A lone tryptophan sits on a helix of the target, a Zn-dependent hydrolase from Bacillota, beside a patch of largely nonpolar strands bordered by charged residues. A 90-residue helical minibinder is modelled against this surface. Every structure here is computed, and every verdict on binding comes from a prediction about the interface, with nothing measured.

Target sequence: MIVVVSINMKEFKIAAGPDIISRGFVYMRESGDLISEAQVLISKHLEKVLERKTNQWSEIKNEITETLAPFLYERTKRRPMILPIIMEI

Starting binder: NREKRRKRKLNKLKKAFKKIIKKAKKASDGEDSEEAKRKLKRQLLTAFKKAIVEAYEEFAEEDDDDDEEIREFVDEFEEIARRFIREVQQ

A model of the two together, with the target as the first chain:
């Protein structure tokens, strides 16, 4: 599962996304509401991280993983590999 | 062979990015307006998303997916995209 987020590092704000790219049937076809909820949850947590005006990409990537992994496990009982990608815009 | 496939996917991304930047520079005649930069960044982001989806699907066709190899590939893919986008911001 790939998560792409575009961040404006001058304003410390999310410029685009999160976009969630998943392979196969399990995550995309059964789970339209699940993906939408995940996007909202990730956005909420990233906005808090960005309020600290961090320039550490690892902090942002870790927040994505630490937010998404428990959420997906709770809803699907699966632990997919999560690959966060941060694009500076 | 896996390394060759990874390198081919990375080279595809690099070539796509170079084409987009070259076309944009020709169209603007070297103009660095904020509007032109935003448009180019959106084009690069779209090309990146398309390329990563295609590469990710190719990993699915290999039965012996290695999670660590996929992670390393994604990291390199991100670094390439980040470099080109930063060049546009300058």
């Amino acid at each position: 599962m790939i998560v792409v987020v575009s961040i404006n590092m001058k304003e410390f704000k999310i410029a685009a996304g999160p976009d969630i790219i998943s392979r196969g049937f399990v995550y995309m076809r059964e789970s339209g509401d699940l993906i939408s909820e995940a996007q909202v949850l990730i956005s909420k947590h990233l906005e808090k991280v960005l309020e600290r005006k961090t320039n550490q990409w690892s902090e942002i990537k870790n927040e994505i993983t630490e937010t998404l992994a428990p959420f997906l496990y709770e809803r699907t009982k699966r632990r997919p590999m999560i690959l966060p990608i941060i694009m500076e815009i | 062979n896996r390394e060759k496939r990874r390198k081919r996917k990375l080279n595809k991304l690099k070539k796509a990015f170079k084409k987009i930047i070259k076309k944009a520079k020709k169209a603007s005649d070297g103009e660095d307006s904020e509007e032109a930069k935003r448009k180019l960044k959106r084009q690069l982001l779209t090309a990146f998303k398309k390329a990563i989806v295609e590469a990710y699907e190719e990993f699915a066709e290999e039965d012996d997916d290695d999670d660590e190899e996929i992670r390393e590939f994604v990291d390199e893919f991100e670094e390439i995209a980040r470099r080109f986008i930063r060049e546009v911001q300058q």

At the start, the binder's second helix runs from the target's M87 to its M1 and R23, while the third helix follows the target from M81 to I89 and reaches the tryptophan, W57. Each design is made from the parent, the best binder so far, and compared with it. All changes are in the binder, and because they come in groups, their individual effects can only be inferred.

The first design makes Y56D in the second helix and A60Y in the following loop, and predicted affinity falls. In the parent, binder Y56 covers the target's M1, I2, I21 and R23 and hydrogen-bonds to the M1 backbone, while binder A60 touches target R23. The model cannot place the variant reliably, but a short, charged aspartate seems a poor substitute for a ring on nonpolar surface. The parent stays.

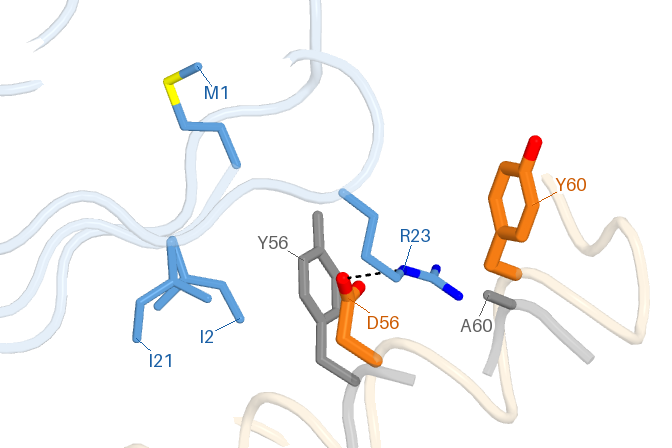
Y56D and A60Y near target M1, I2, I21 and R23, with old side chains gray, new ones orange and target residues blue. In every panel, a dashed line is a polar contact in that particular model; the discussion ignores those that don't recur across predictions.

K49N in the second helix, with E78M in the third, is predicted to be very damaging. Binder K49 normally forms a salt bridge with target D19. Binder E78 forms one with target K61, leans on target I85 and hydrogen-bonds to the backbone of target I86. No trustworthy pose emerges, though neither neutral replacement could keep its charge pair. Both are dropped.

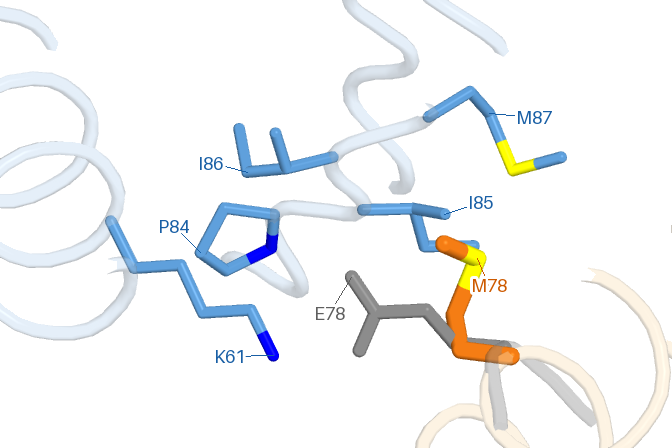
E78M, laid onto the parent's pose, near target K61, I85 and I86.

A design with E78L and Q89R, the latter at the binder's tip, scores below the parent. The leucine still touches target I85 but offers nothing polar to K61 or the I86 backbone. The arginine trades a hydrogen bond to the backbone of target I89 for a salt bridge with target E88. That new pair apparently does not cover the losses, and the parent stands.

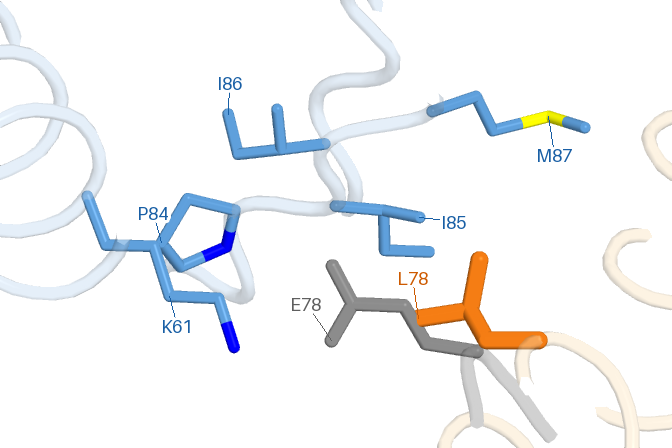
E78L beside target K61, I85 and I86.

With Y56Q and the third-helix change R71I, the binder is less likely to bind, by the model. Glutamine lies against the target's I21, S22 and R23 but leaves M1 and I2, giving up the backbone hydrogen bond too. The isoleucine keeps the arginine's contact with target L83 and adds M81, so the missing tyrosine is the likelier cause. Neither change is kept.

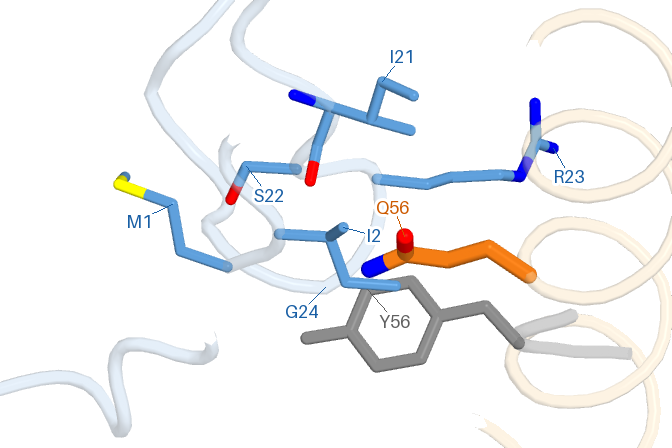
Y56Q among target M1, I2, I21, S22 and R23.

D65P in the loop and I85V in the third helix are predicted to be tolerated, scoring about level with the parent. Binder position 65 has no lasting contact in either form, and binder position 85 only grazes the target's M87 and E88, so there seems little to lose. The parent is retained.

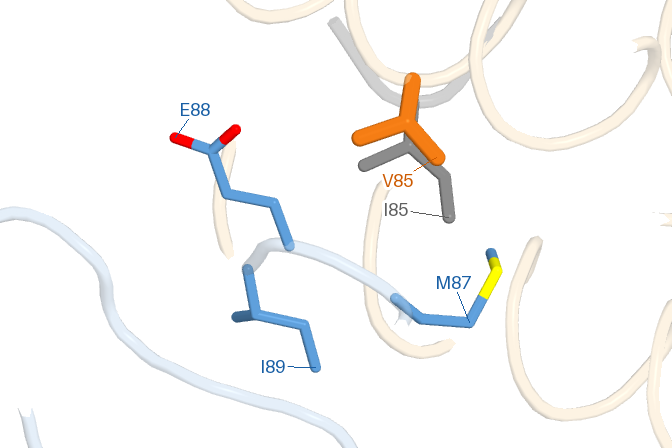
I85V near target M87, E88 and I89.

Next come I52L and E57L in the second helix, with Q89N, and predicted affinity rises. Leucine at binder position 52 keeps the contact with target I2 and also reaches target I85, plausibly linking two nonpolar strands. Binder position 57 has no regular partner before or after, and the asparagine loses the hydrogen bond to target I89. Elsewhere, binder E78 settles against target W57, and binder R82 no longer crowds the like-charged target K61. This design becomes the parent.

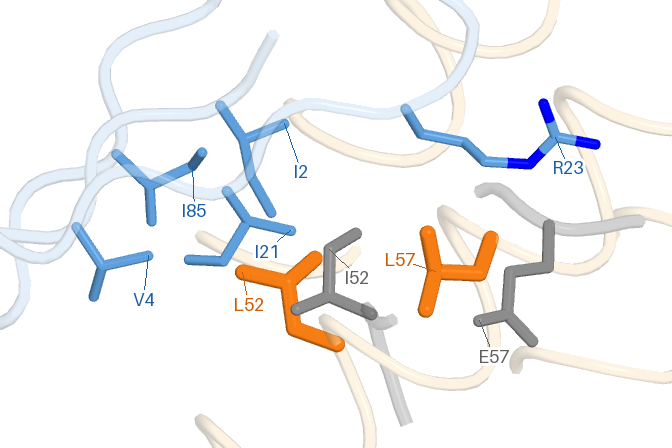
I52L and E57L with target I2, V4, I21, R23 and I85.

Combining K49H with E78L is predicted to impair binding. Histidine touches the target's V4, V5 and A16 and hydrogen-bonds to S6 and D19, but the salt bridge is gone. Leucine again forfeits target K61 and the I86 backbone, along with W57. The pose shifts, and the third helix loses contact with target M81 and part of its hold on L83. The histidine's new contacts appear not to make up for this, and the design is discarded.

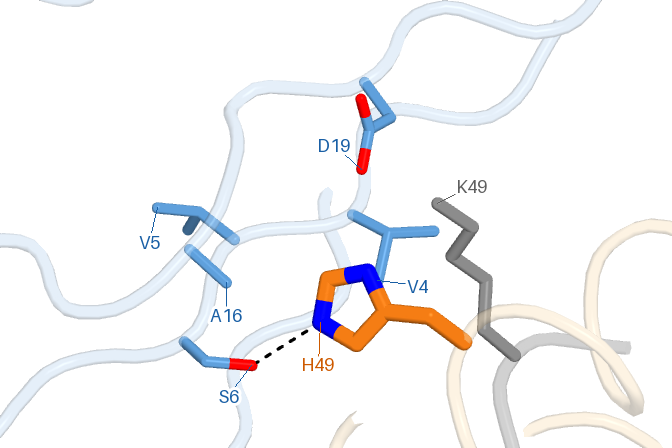
K49H beside target V4, V5, S6, A16 and D19.

The pair L52V and A60T is predicted to be advantageous. The smaller valine lets go of target I2 but stays on target I85. In the loop, binder T60 and E61 now make backbone hydrogen bonds with target R23, and binder F48 regains target I85. A better-seated loop may be the reason, or a smaller side chain may let the helix settle. Both changes pass into the new parent.

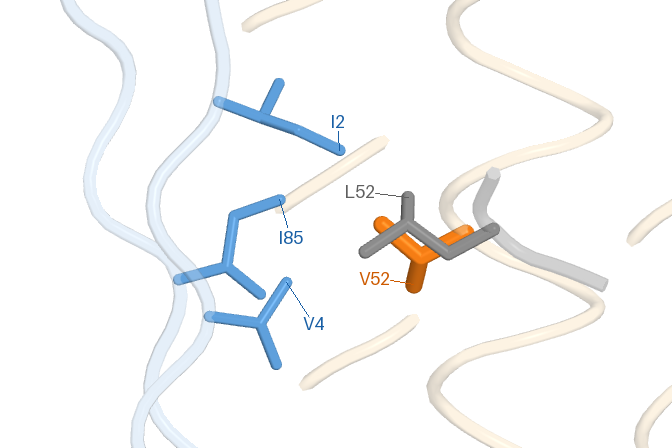
L52V near target I2, V4 and I85.

Predicted affinity falls sharply with D64E, R71A and I85E. In the parent, binder D64 only skims the target's R79, P80 and M81, binder R71 rests on M81, and binder I85 now lies against M87 and I89. The variant's placement is too uncertain to read. Alanine removes a long side chain, and glutamate would put a charge on nonpolar surface near target E88, either of which could hurt. The parent stays.

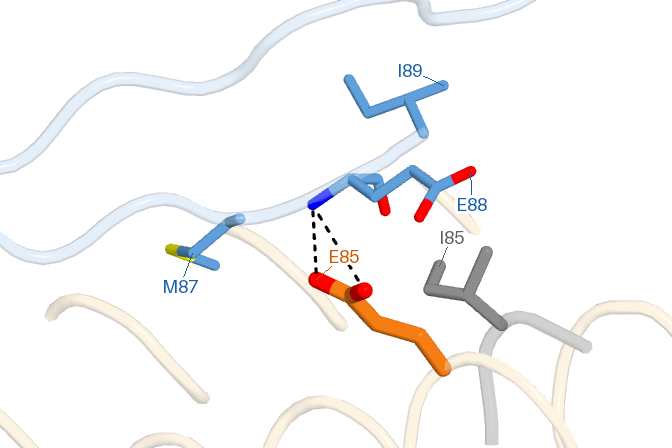
I85E near target M87, E88 and I89.

D63N in the loop, with R82H in the third helix, scores far below the parent. Binder D63 nestles among the target's M1, S22, R23 and F25, hydrogen-bonding to S22 and to the backbones of R23, F25 and M81. Asparagine keeps none of this, and the binder's neighbouring backbone bonds to target R23 vanish too. Histidine still touches target W57, as arginine did. The likely explanation is that this target loop needs a carboxylate, a stronger hydrogen-bond acceptor than an amide. The changes are dropped.

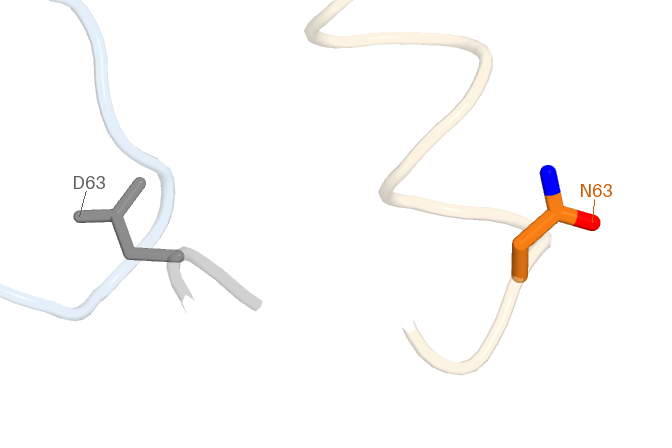
D63N, with the old binder laid onto the new pose and no target residue near enough to draw.

A design carrying Y56F and I85H is much less likely to bind, by the model. Phenylalanine keeps the target's M1 and I2 but, lacking a hydroxyl, loses the M1 backbone bond; it also leaves R23, and binder D63 loosens. Histidine gives up target M87 and hydrogen-bonds to E88, while still touching I89. A ring alone may not suffice at binder position 56, though the histidine could share the blame. Neither is kept.

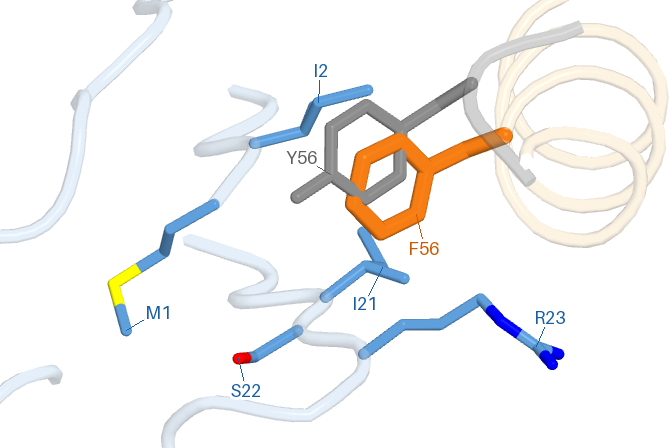
Y56F among target M1, I2, I21, S22 and R23.

Together, Y56W, D65G and R82T are predicted to impair binding severely. The tryptophan lies on the target's I2 and I21 but misses M1 and R23, and binder D63 also slips from M1. Glycine gives up only a glancing touch on target M81, and threonine still meets target W57. This again suggests that tyrosine's particular shape and hydroxyl matter, and the parent stands.

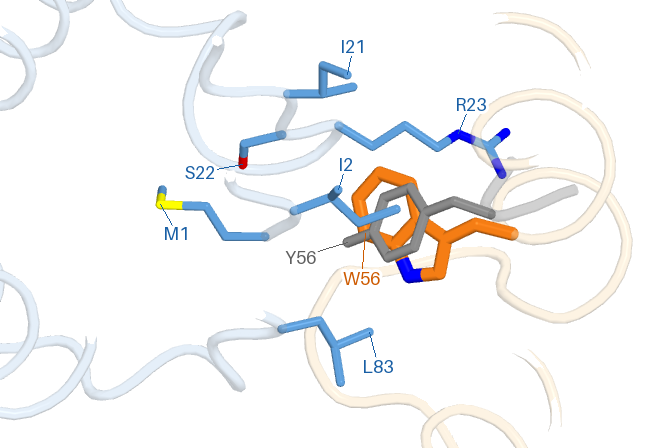
Y56W near target M1, I2, I21 and R23.

With L45I in the second helix and I70F in the third, predicted affinity rises. Isoleucine keeps the leucine's contacts with the target's S6 and M87 and adds A16 and I89. Phenylalanine rests on target L83, which the old side chain only brushed. Binder F48, K49 and Y56 also gain contact with target V4, D19 and I21, respectively. Both changes plausibly fill nonpolar space better, and this design becomes the parent.

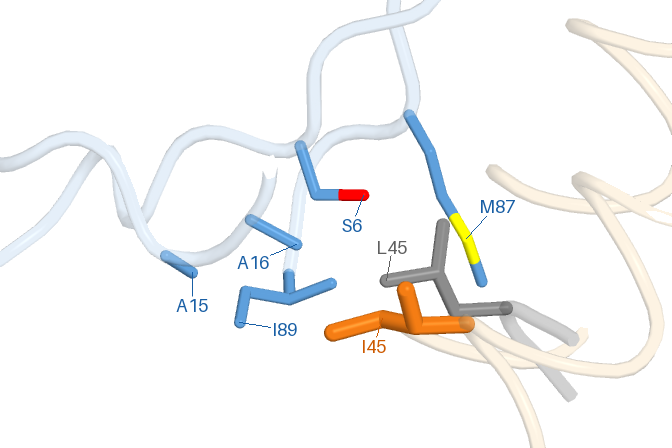
L45I with target S6, A15, A16, M87 and I89.

L13I in the first helix and V53A in the second give a design that scores below the parent. Binder position 13 stays clear of the target. Binder V53 sits on target I21, which alanine can scarcely reach, so lost nonpolar contact is the simplest reading, although an effect on the binder's own fold is possible. The parent is retained.

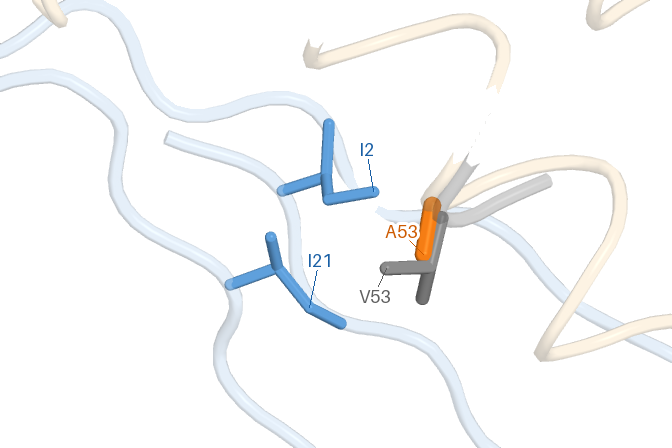
V53A beside target I2 and I21.

The second-helix changes K41Y, L44R and F48L are predicted to be highly damaging. Binder K41 touches target I89 and binder L44 grazes M87, but neither replacement holds a contact. Binder F48 spans the target's V4, I85 and M87, whereas leucine reaches only M87, and binder I45 comes away from target S6 and M87. This broad patch probably needs the larger ring. All are discarded.

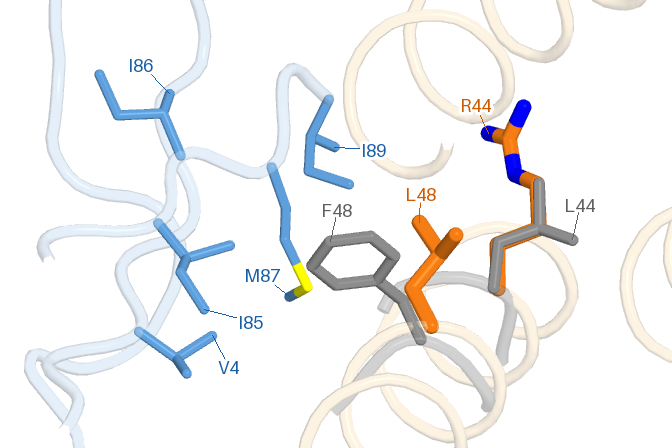
F48L and L44R near target V4, I85, M87 and I89.

When F17W in the first helix joins I85F, predicted affinity drops steeply. The tryptophan makes firmer contact with target M87, and the new phenylalanine adds target E88 to M87 and I89. Those local gains do not explain the result. At the far end, however, binder D63 loses contacts with the target's M1, R23 and M81, so the added bulk may unseat the loop. The parent stays.

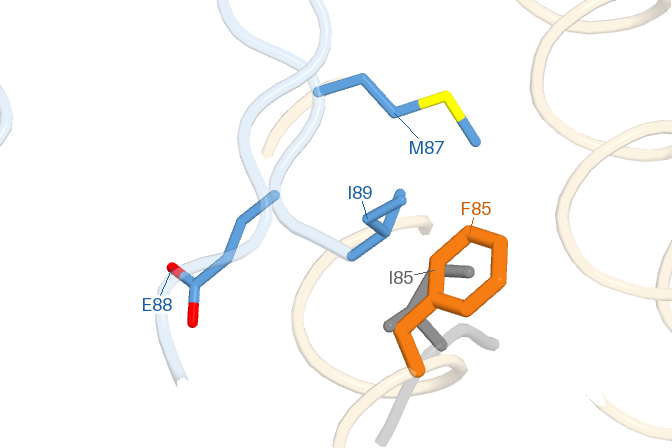
I85F against target M87, E88 and I89.

Two charge reversals, E61K and E78R, leave the binder far less likely to bind, by the model. Binder position 61 hardly meets target R23 in either form. Arginine keeps a hydrogen bond to the target's I86 backbone but loses W57, I85 and the K61 salt bridge, and binder Y56 loses its bond to target M1. Both new positive charges lie near positive target residues, which probably repel them. Neither is kept.

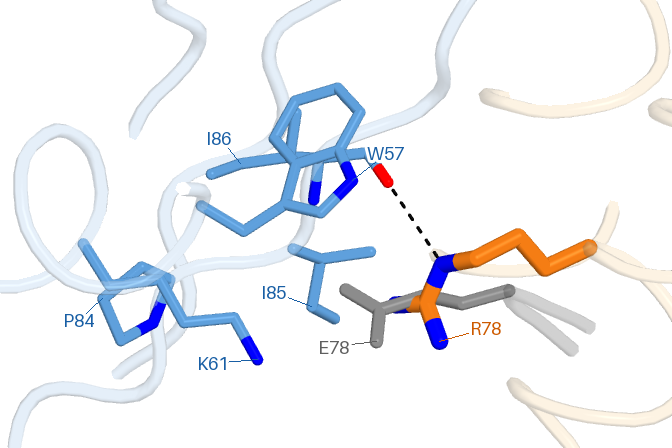
E78R near target W57, K61, I85 and I86.

E78I with I85Y scores far below the parent. Isoleucine at binder position 78 merely skims target I86, losing all the glutamate's interactions. The tyrosine keeps target I89 but leaves M87, and binder V74 and A81 lose target L83 and M87, respectively. The third helix seems to sit less well without its acid and with a ring at position 85. The parent stands.

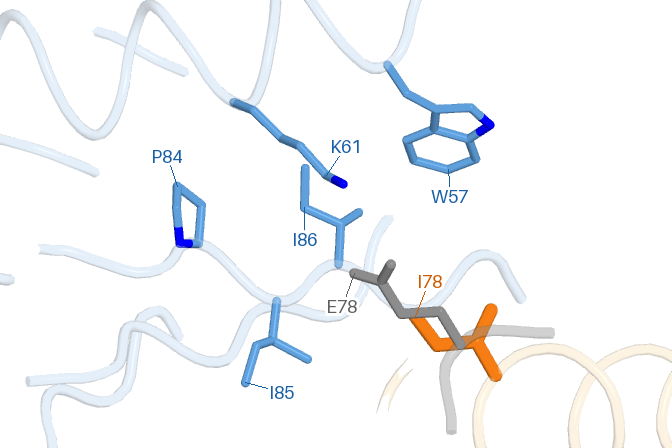
E78I near target W57, K61, I85 and I86.

I45V with R71Q is predicted to impair binding greatly. Valine, one carbon shorter, holds the target's S6 and M87 but not A16 or I89. Glutamine only just reaches target L83, where the arginine lay. Binder F48 also loses target V4, and binder D63 loses M1 and its hydrogen bond to S22. Two modest shortenings may thus loosen the wider interface, and both are dropped.

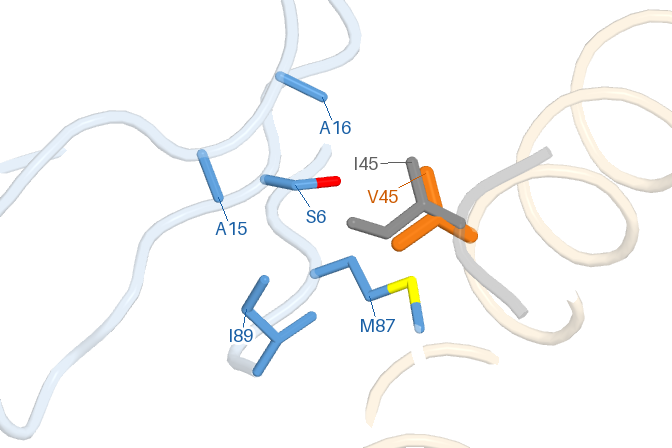
I45V with target S6, A15, A16, M87 and I89.

The best design overall is the one that introduced L45I and I70F. It also carries I52V (by way of leucine), E57L, A60T and Q89N. It scores far above the starting binder, and its predicted interface is confident.

Final binder: NREKRRKRKLNKLKKAFKKIIKKAKKASDGEDSEEAKRKLKRQLITAFKKAVVEAYLEFTEEDDDDDEEFREFVDEFEEIARRFIREVNQ

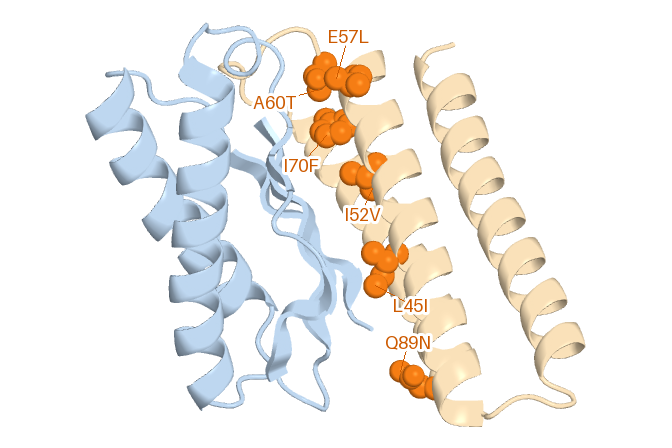
The final complex, with the target pale blue, the binder pale orange and side chains that differ from the start as orange spheres.

The predictions favor a close-fitting nonpolar cover for the target's strands. On the binder, that means isoleucine at 45 against target A16, M87 and I89, phenylalanine at 48 across V4, I85 and M87, and valines at 52 and 53 on target I85 and I21. Binder F70, R71 and V74 cover target L83. Binder position 85 suits a branched aliphatic side chain beside target M87 and I89.

Around this cover, the model prefers specific polar partners: binder Y56 for the target's M1 backbone, D63 for the loop at target S22 and R23, K49 for target D19, and E78 for target K61 and the I86 backbone. Every design that replaces one of these scores below its parent, with the evidence most consistently repeated at 56 and 78, though never from a single change alone.

The predictions argue against shortening binder positions 45, 48, 53 or 71, putting a ring or a charge at 85, and making 78 nonpolar or positive. They also warn against accepting a new local contact at the cost of the hydrogen bonds and salt bridges that appear to hold the binder in position.